Engineer: The target is an N-acetyltransferase from Chloroflexota: MEEAGYFIRLAEPGDIELLKKSVKSTLASPEGKGSKKKFEDAIARNELLILERRDPRLPEPKVEAFIEWYTRVDGSVTIRDAGSIGDEFKPGAIKRLVRELIHLTRPTSVTVKVRADQTQWREVFEDLAGFEFTGQEYSRPHWRLIYVWTPEAERRATRRAQPRPAAGRGERRRPR

The starting minibinder has 63 residues: MSKYIYPFYLNLPEKGEYALVFERDGQLYLRDRDGKETPISPDDPLVKDRIEFNSKENEELLR

This is the structural model for those sequences.
Amino acid sequence: MEEAGYFIRLAEPGDIELLKKSVKSTLASPEGKGSKKKFEDAIARNELLILERRDPRLPEPKVEAFIEWYTRVDGSVTIRDAGSIGDEFKPGAIKRLVRELIHLTRPTSVTVKVRADQTQWREVFEDLAGFEFTGQEYSRPHWRLIYVWTPEAERRATRRAQPRPAAGRGERRRPR
Amino acid sequence: MSKYIYPFYLNLPEKGEYALVFERDGQLYLRDRDGKETPISPDDPLVKDRIEFNSKENEELLR
Repeated sequence: MEEAGYFIRLAEPGDIELLKKSVKSTLASPEGKGSKKKFEDAIARNELLILERRDPRLPEPKVEAFIEWYTRVDGSVTIRDAGSIGDEFKPGAIKRLVRELIHLTRPTSVTVKVRADQTQWREVFEDLAGFEFTGQEYSRPHWRLIYVWTPEAERRATRRAQPRPAAGRGERRRPR
Repeated sequence: MSKYIYPFYLNLPEKGEYALVFERDGQLYLRDRDGKETPISPDDPLVKDRIEFNSKENEELLR
């Protein structure tokens, strides 16, 4: 590879030390580090993805973000956590991981709960096609907004974005 | 300009595992959990779908 690019892979046990040291703020734990046993369990289930930037001019890839989920028997998925590596929030990397999760697992739905006071995390899921706000819940001491993705909601969002002339009124529907 | 498409994972639900698709010497291979490598066609519907998805998504991240 002569050019820089991104690679998404399943996390391995060897990634745990990097995740423990470098992840400062996450979806589930914005003020601090989450449980380290959580990473071990997710890796064992193959339910932790890492996005890394590979640049052949550099000696090692740079890990940029992760996503952790859980798949229920009915094929529904819950995003349990996600985060950027280091101090900087990387919404593009996180959105790419969410789309990868959906494409890889082909879920019947994806649910994520976002603390109401976390504007940057709310914006991630508000920007992703197919995620819709469905309600909120109190989980002491925080309110959490519930977003749900479905294939139908994504198809509706995609159809709404496509330009299409209206039959019978085409000459008057495009005023400029 | 080279597109960064490989390697990537496929979900193989009938086998209950993820497998790695990678390229070697112009040929695609599928490596299972046990390390067994078998040739696979870029025209396989699962492979083709992943190639198209990865190409679009990776170009967006590269700017």

Where do they meet?

Analyst: The target site combines strand residues, including Y6, F7, R9 and L10, with a helical face bearing R96, R99, E100, H103 and L104. Loops add N46 and R106. Every structure and binding effect here is computed rather than measured.

Engineer: Each variant builds on the best design so far, the template. What does E57R do in the binder's helix?

Analyst: It gives a poorer predicted binder. E57 lies against target R96 and R99, forming a salt bridge with R99. Arginine probably repels both, and no reliable pose emerges.

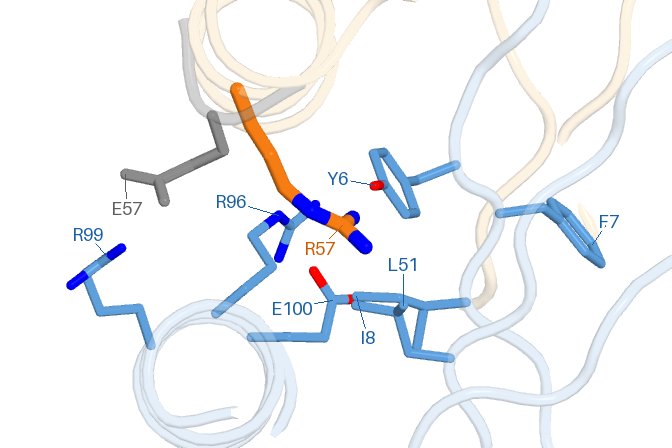
E57R overlaid on the template pose near target R96 and R99, with the old side chain gray, the new one orange and target residues blue. Only one of the repeated predictions is pictured each time, with dashes for its possible hydrogen bonds; the description keeps to bonds found in a majority of the models.

Engineer: And M1E, at the binder's N-terminus?

Analyst: Predicted binding is about unchanged. M1 only grazes target E3 and glutamate finds no lasting partner, so the template keeps methionine.

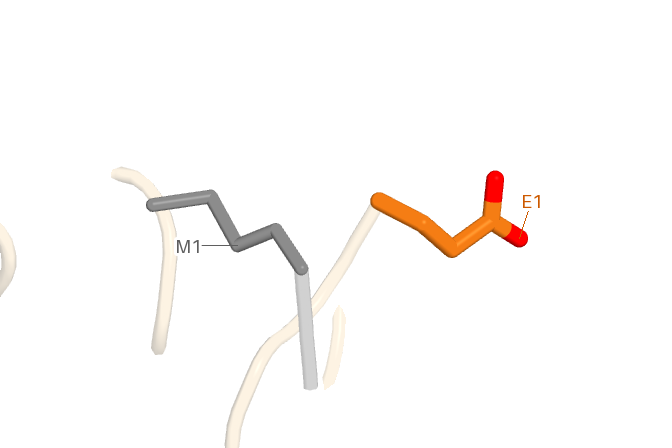
M1E, with the old binder overlaid on the new pose.

Engineer: What about R33G+E57K?

Analyst: This variant is a poorer predicted binder, with no dependable placement. Binder loop residue R33 has no steady target contact, while E57 pairs with target R99. Charge reversal is the likelier cause, though neither substitution is isolated.

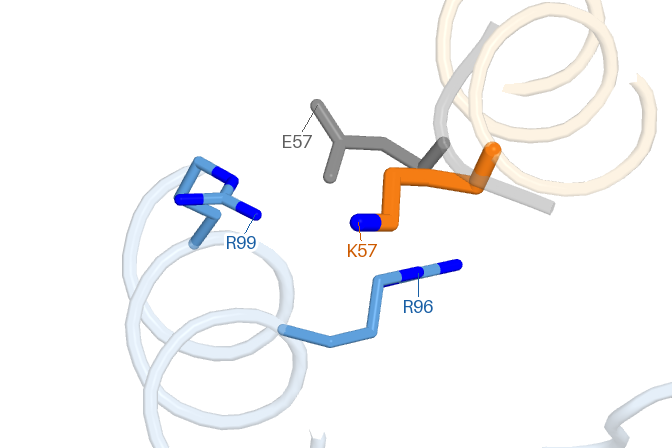
E57K overlaid on the template pose beside target R96 and R99.

Engineer: How does Y9T+L62F fare?

Analyst: It is a poorer predicted binder. In the template, Y9 on the first strand rests on target R9 and L10, and helical L62 meets target Y6. The variant's pose is uncertain, and either substitution could be responsible.

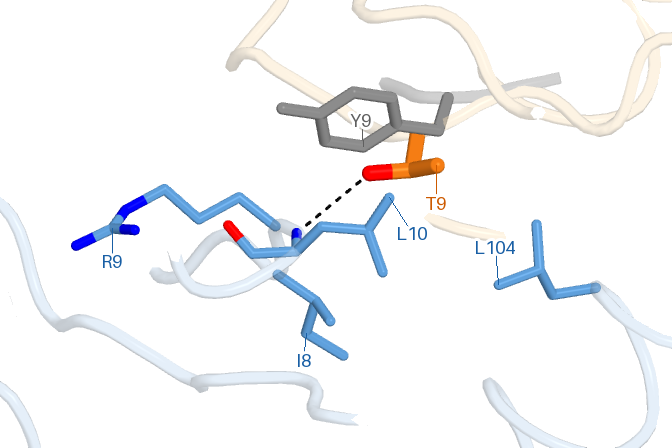
Y9T with target R9, L10 and L104.

Engineer: And Y18E, on the binder's second strand?

Analyst: The result is a poorer predicted binder. Tyrosine nestles against target L10, N46 and L104. A charge probably suits those leucines badly, and the variant has no clear pose.

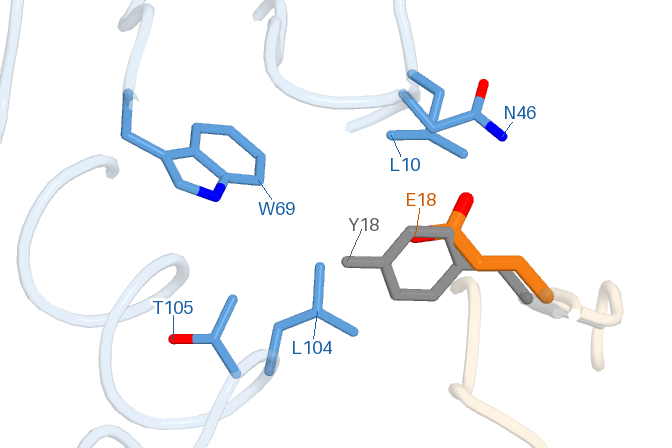
Y18E overlaid on the template pose near target L10, N46 and L104.

Engineer: What happens with F53L in the helix?

Analyst: That makes a poorer predicted binder, without a convincing pose. F53 lies across target R99, E100 and H103. Leucine is also hydrophobic but may lack the ring's broad surface.

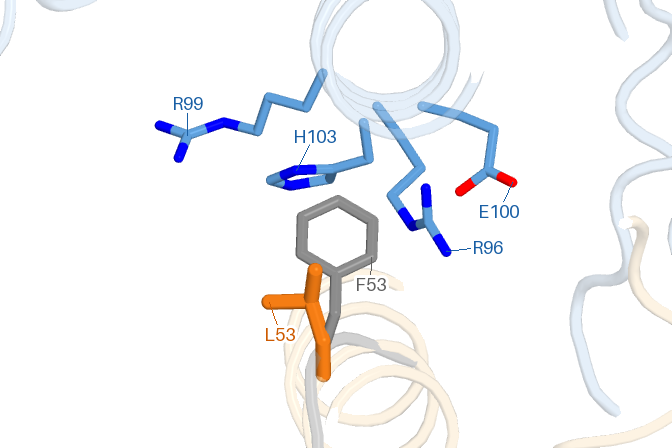
F53L with target R99, E100 and H103.

Engineer: And Y9Q+F53Q?

Analyst: The pair yields a poorer predicted binder that cannot be placed reliably. Polar amides replace the rings meeting the target's strand and helix, plausibly costing nonpolar packing at either or both.

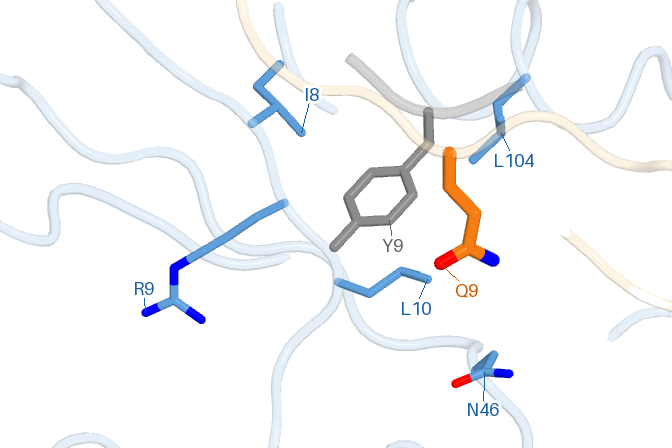
Y9Q overlaid on the template pose near target R9, L10 and L104.

Engineer: What about L10E, on the binder's first strand?

Analyst: It is a poorer predicted binder, with an unresolved pose. The leucine only brushes target L104, so contacts explain little. A charge might disturb the binder's own packing.

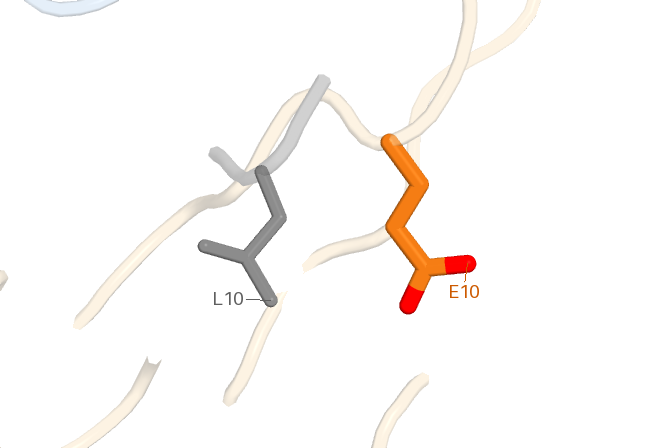
L10E overlaid on the template pose.

Engineer: How does Y18S compare?

Analyst: Serine makes a poorer predicted binder, again without a trustworthy pose. Since it is neutral, losing tyrosine's bulk against target L10, N46 and L104 seems costly even without added charge.

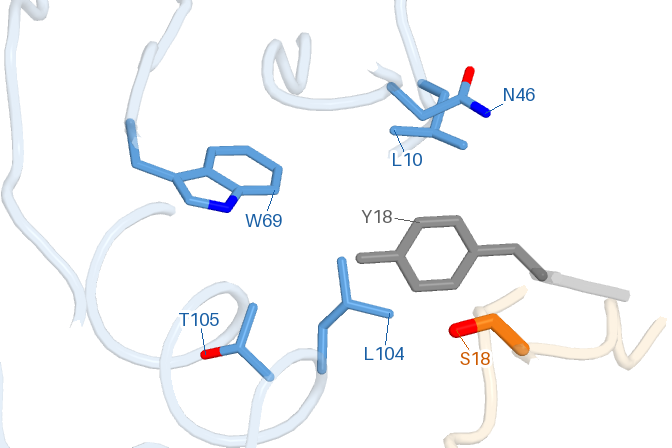
Y18S with target L10, N46 and L104.

Engineer: And R50F, in the helix?

Analyst: This is a poorer predicted binder. R50 forms a salt bridge with target E100 and leans on H103. Phenylalanine cannot supply that charge pair, which may explain why no firm pose appears.

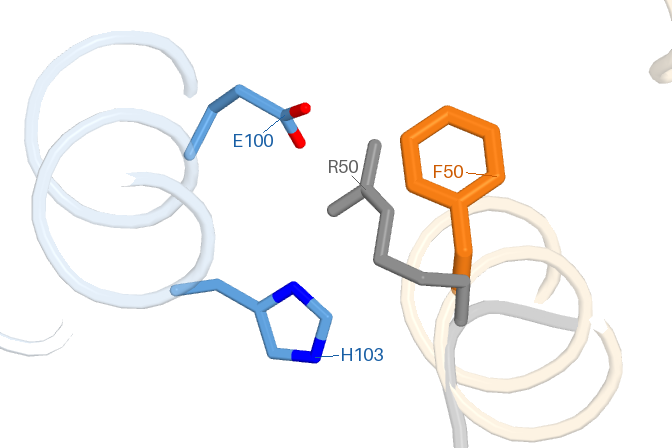
R50F with target E100 and H103.

Engineer: What does R50F+F53N do?

Analyst: It produces a poorer predicted binder of uncertain placement. Both the charge facing target E100 and the original ring spanning R99, E100 and H103 are gone, so their effects cannot be separated. The starting design remains the template.

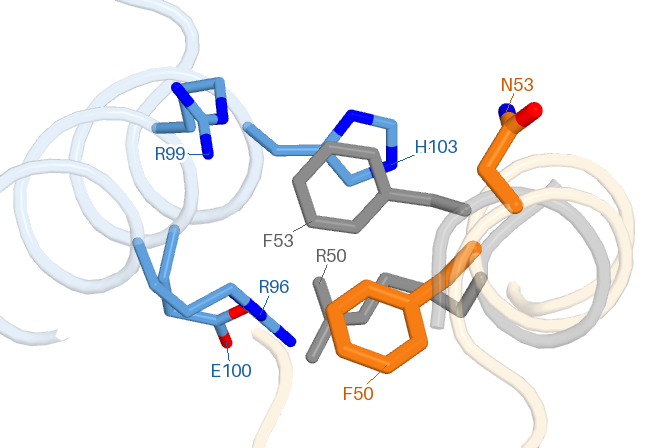
R50F+F53N overlaid on the template pose near target R99, E100 and H103.

Engineer: What about L20K+L62F?

Analyst: This variant is a better predicted binder and becomes the template. Position 20, on the binder's second strand, has no steady target contact before or after. F62 keeps leucine's contact with target Y6 and also reaches A4 and G5. That wider coverage may help, but neither substitution is isolated.

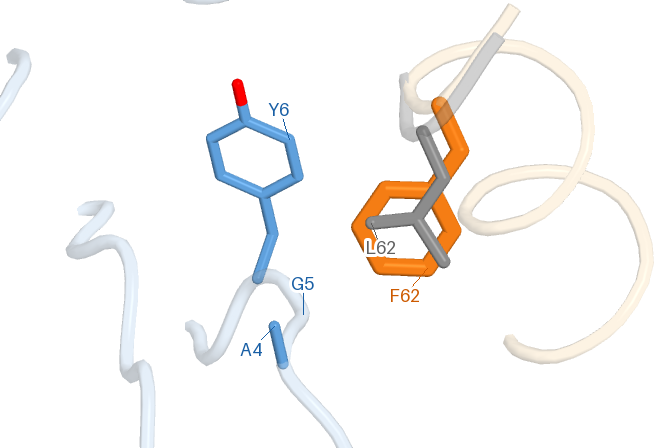
L62F with target A4, G5 and Y6.

Engineer: And D49E+N54H, both in the helix?

Analyst: Together they make a better predicted binder, and both carry forward. E49 retains the salt bridge to target R106 and trades a hydrogen bond to H103 for packing. H54, like N54, hydrogen-bonds to target R96, which also gains a salt bridge from binder E57. Improved charge pairing is plausible, though the credit cannot be divided.

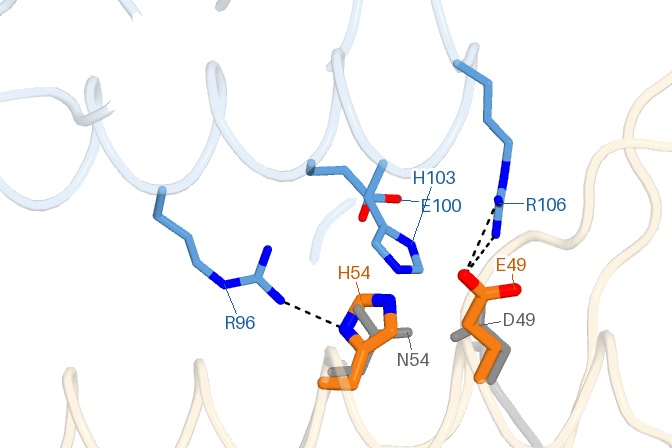
D49E+N54H with target R96, E100, H103 and R106.

Engineer: How does E57S fare?

Analyst: It is a poorer predicted binder. Serine still touches target R96 but loses the salt bridges to R96 and R99. Binder E60 picks up a bridge to R99, apparently too little compensation.

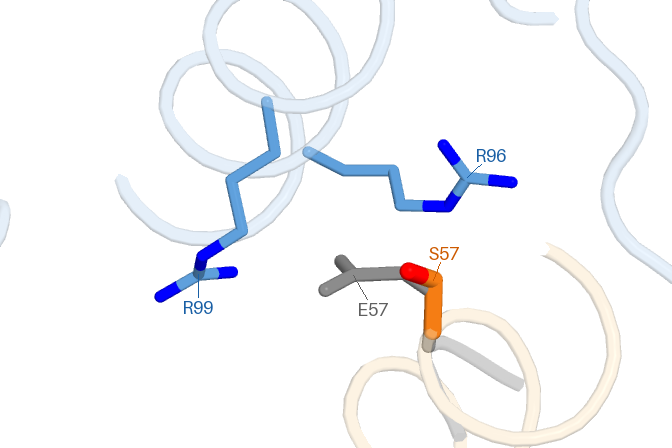
E57S with target R96 and R99.

Engineer: And Y9L?

Analyst: Leucine gives a far better predicted binder, the new template. It preserves contact with target R9 and L10 and adds L104. Its branched, nonpolar shape probably fits between those leucines better than tyrosine does.

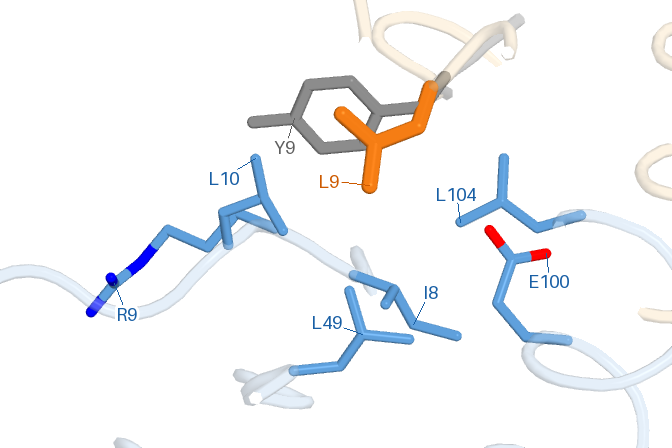
Y9L with target R9, L10 and L104.

Engineer: What about N58D, in the helix?

Analyst: It is a comparable predicted binder, so N58 stays. The hydrogen bond to target R96 disappears, and aspartate forms no lasting contact despite its complementary charge. That bond seems dispensable.

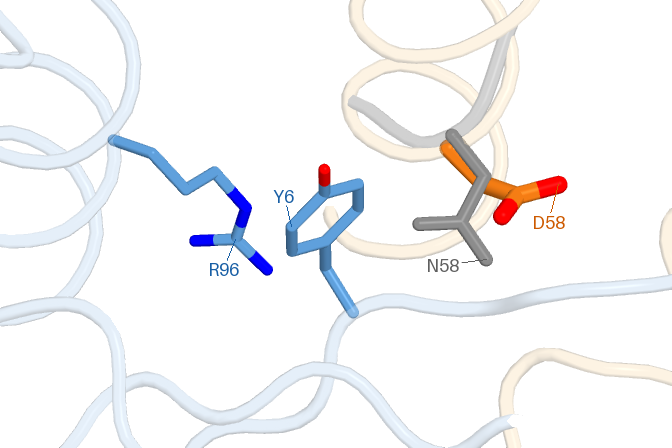
N58D with target Y6 and R96.

Engineer: What happens with Y6A, in the binder's opening loop?

Analyst: It is a far poorer predicted binder. Tyrosine only skims target F7, whereas alanine packs against it, and binder F62 regains contacts with target A4 and G5 that the current template lacks. These contacts do not explain the loss. The tyrosine may support the binder's own shape.

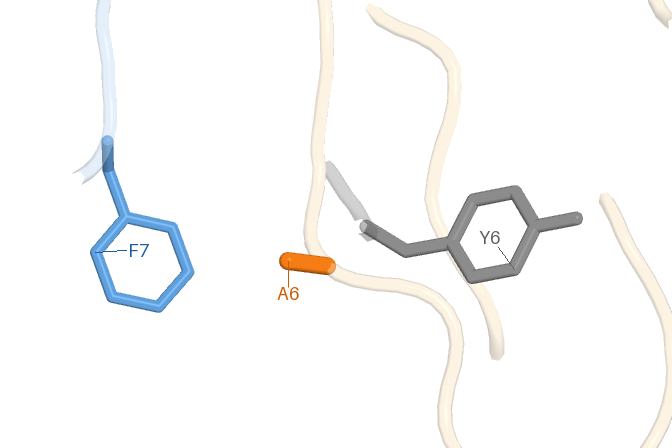
Y6A with target F7.

Engineer: And D43E+E59D?

Analyst: Predicted binding is much the same, and the template stands. Both substitutions conserve charge, and neither loop position 43 nor helix position 59 steadily engages the target before or after.

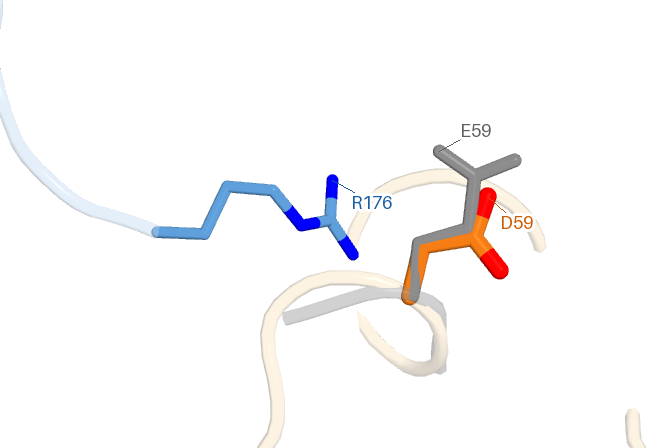
E59D with target R176.

Engineer: How does Y4D+D43E compare?

Analyst: It is a similar predicted binder and is not kept. Binder loop residue Y4 grazes target E3 and F7, while D4 grazes target M1 and F7. Position 43 stays uninvolved, and binder L61 gains packing against target R96 without evident benefit.

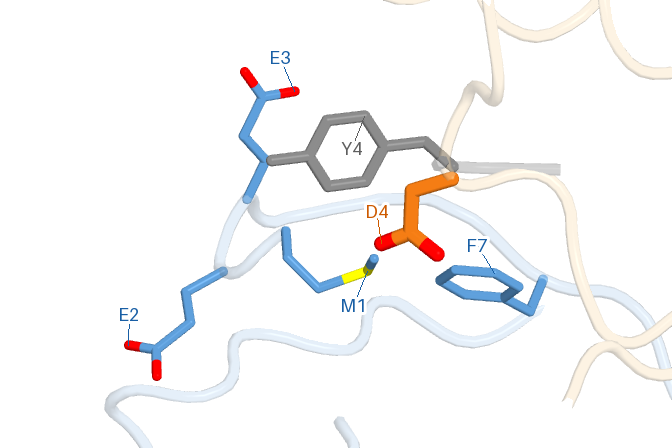
Y4D with target M1, E3 and F7.

Engineer: Which design is best overall?

Analyst: The one carrying Y9L+L20K+D49E+N54H+L62F, a far better predicted binder than the start, with a confidently modelled interface: MSKYIYPFLLNLPEKGEYAKVFERDGQLYLRDRDGKETPISPDDPLVKERIEFHSKENEELFR

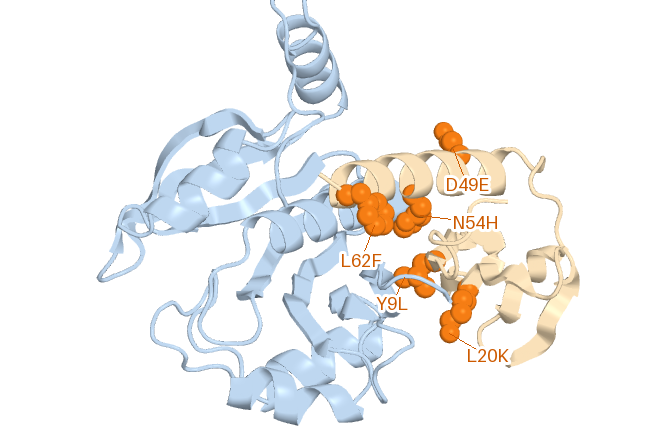
The final complex, with the target pale blue, the binder pale orange and side chains that differ from the start as orange spheres.

Engineer: What does this target want from a binder?

Analyst: The predictions favor hydrophobic packing on target L10 and L104, supplied by binder L9 and Y18. Nearby, binder P7 rests on target F7, and binder N11 hydrogen-bonds to the backbone of target L104.

Along the binder's helix, they favor an aromatic ring at 53 amid complementary charges: E57 facing target R96 and R99, R50 facing target E100, and an acid at 49 facing target R106. Binder H54 also hydrogen-bonds to target E100 in the final model. The case for K20 and F62 is less clear, since they arrive together and neither holds a steady contact there.

The predictions argue against removing or reversing the charge at binder position 57, replacing R50 with a hydrophobe, giving up the rings at 18 or 53, or putting an acid at 10. They also favor keeping binder Y6, however little of the target it touches.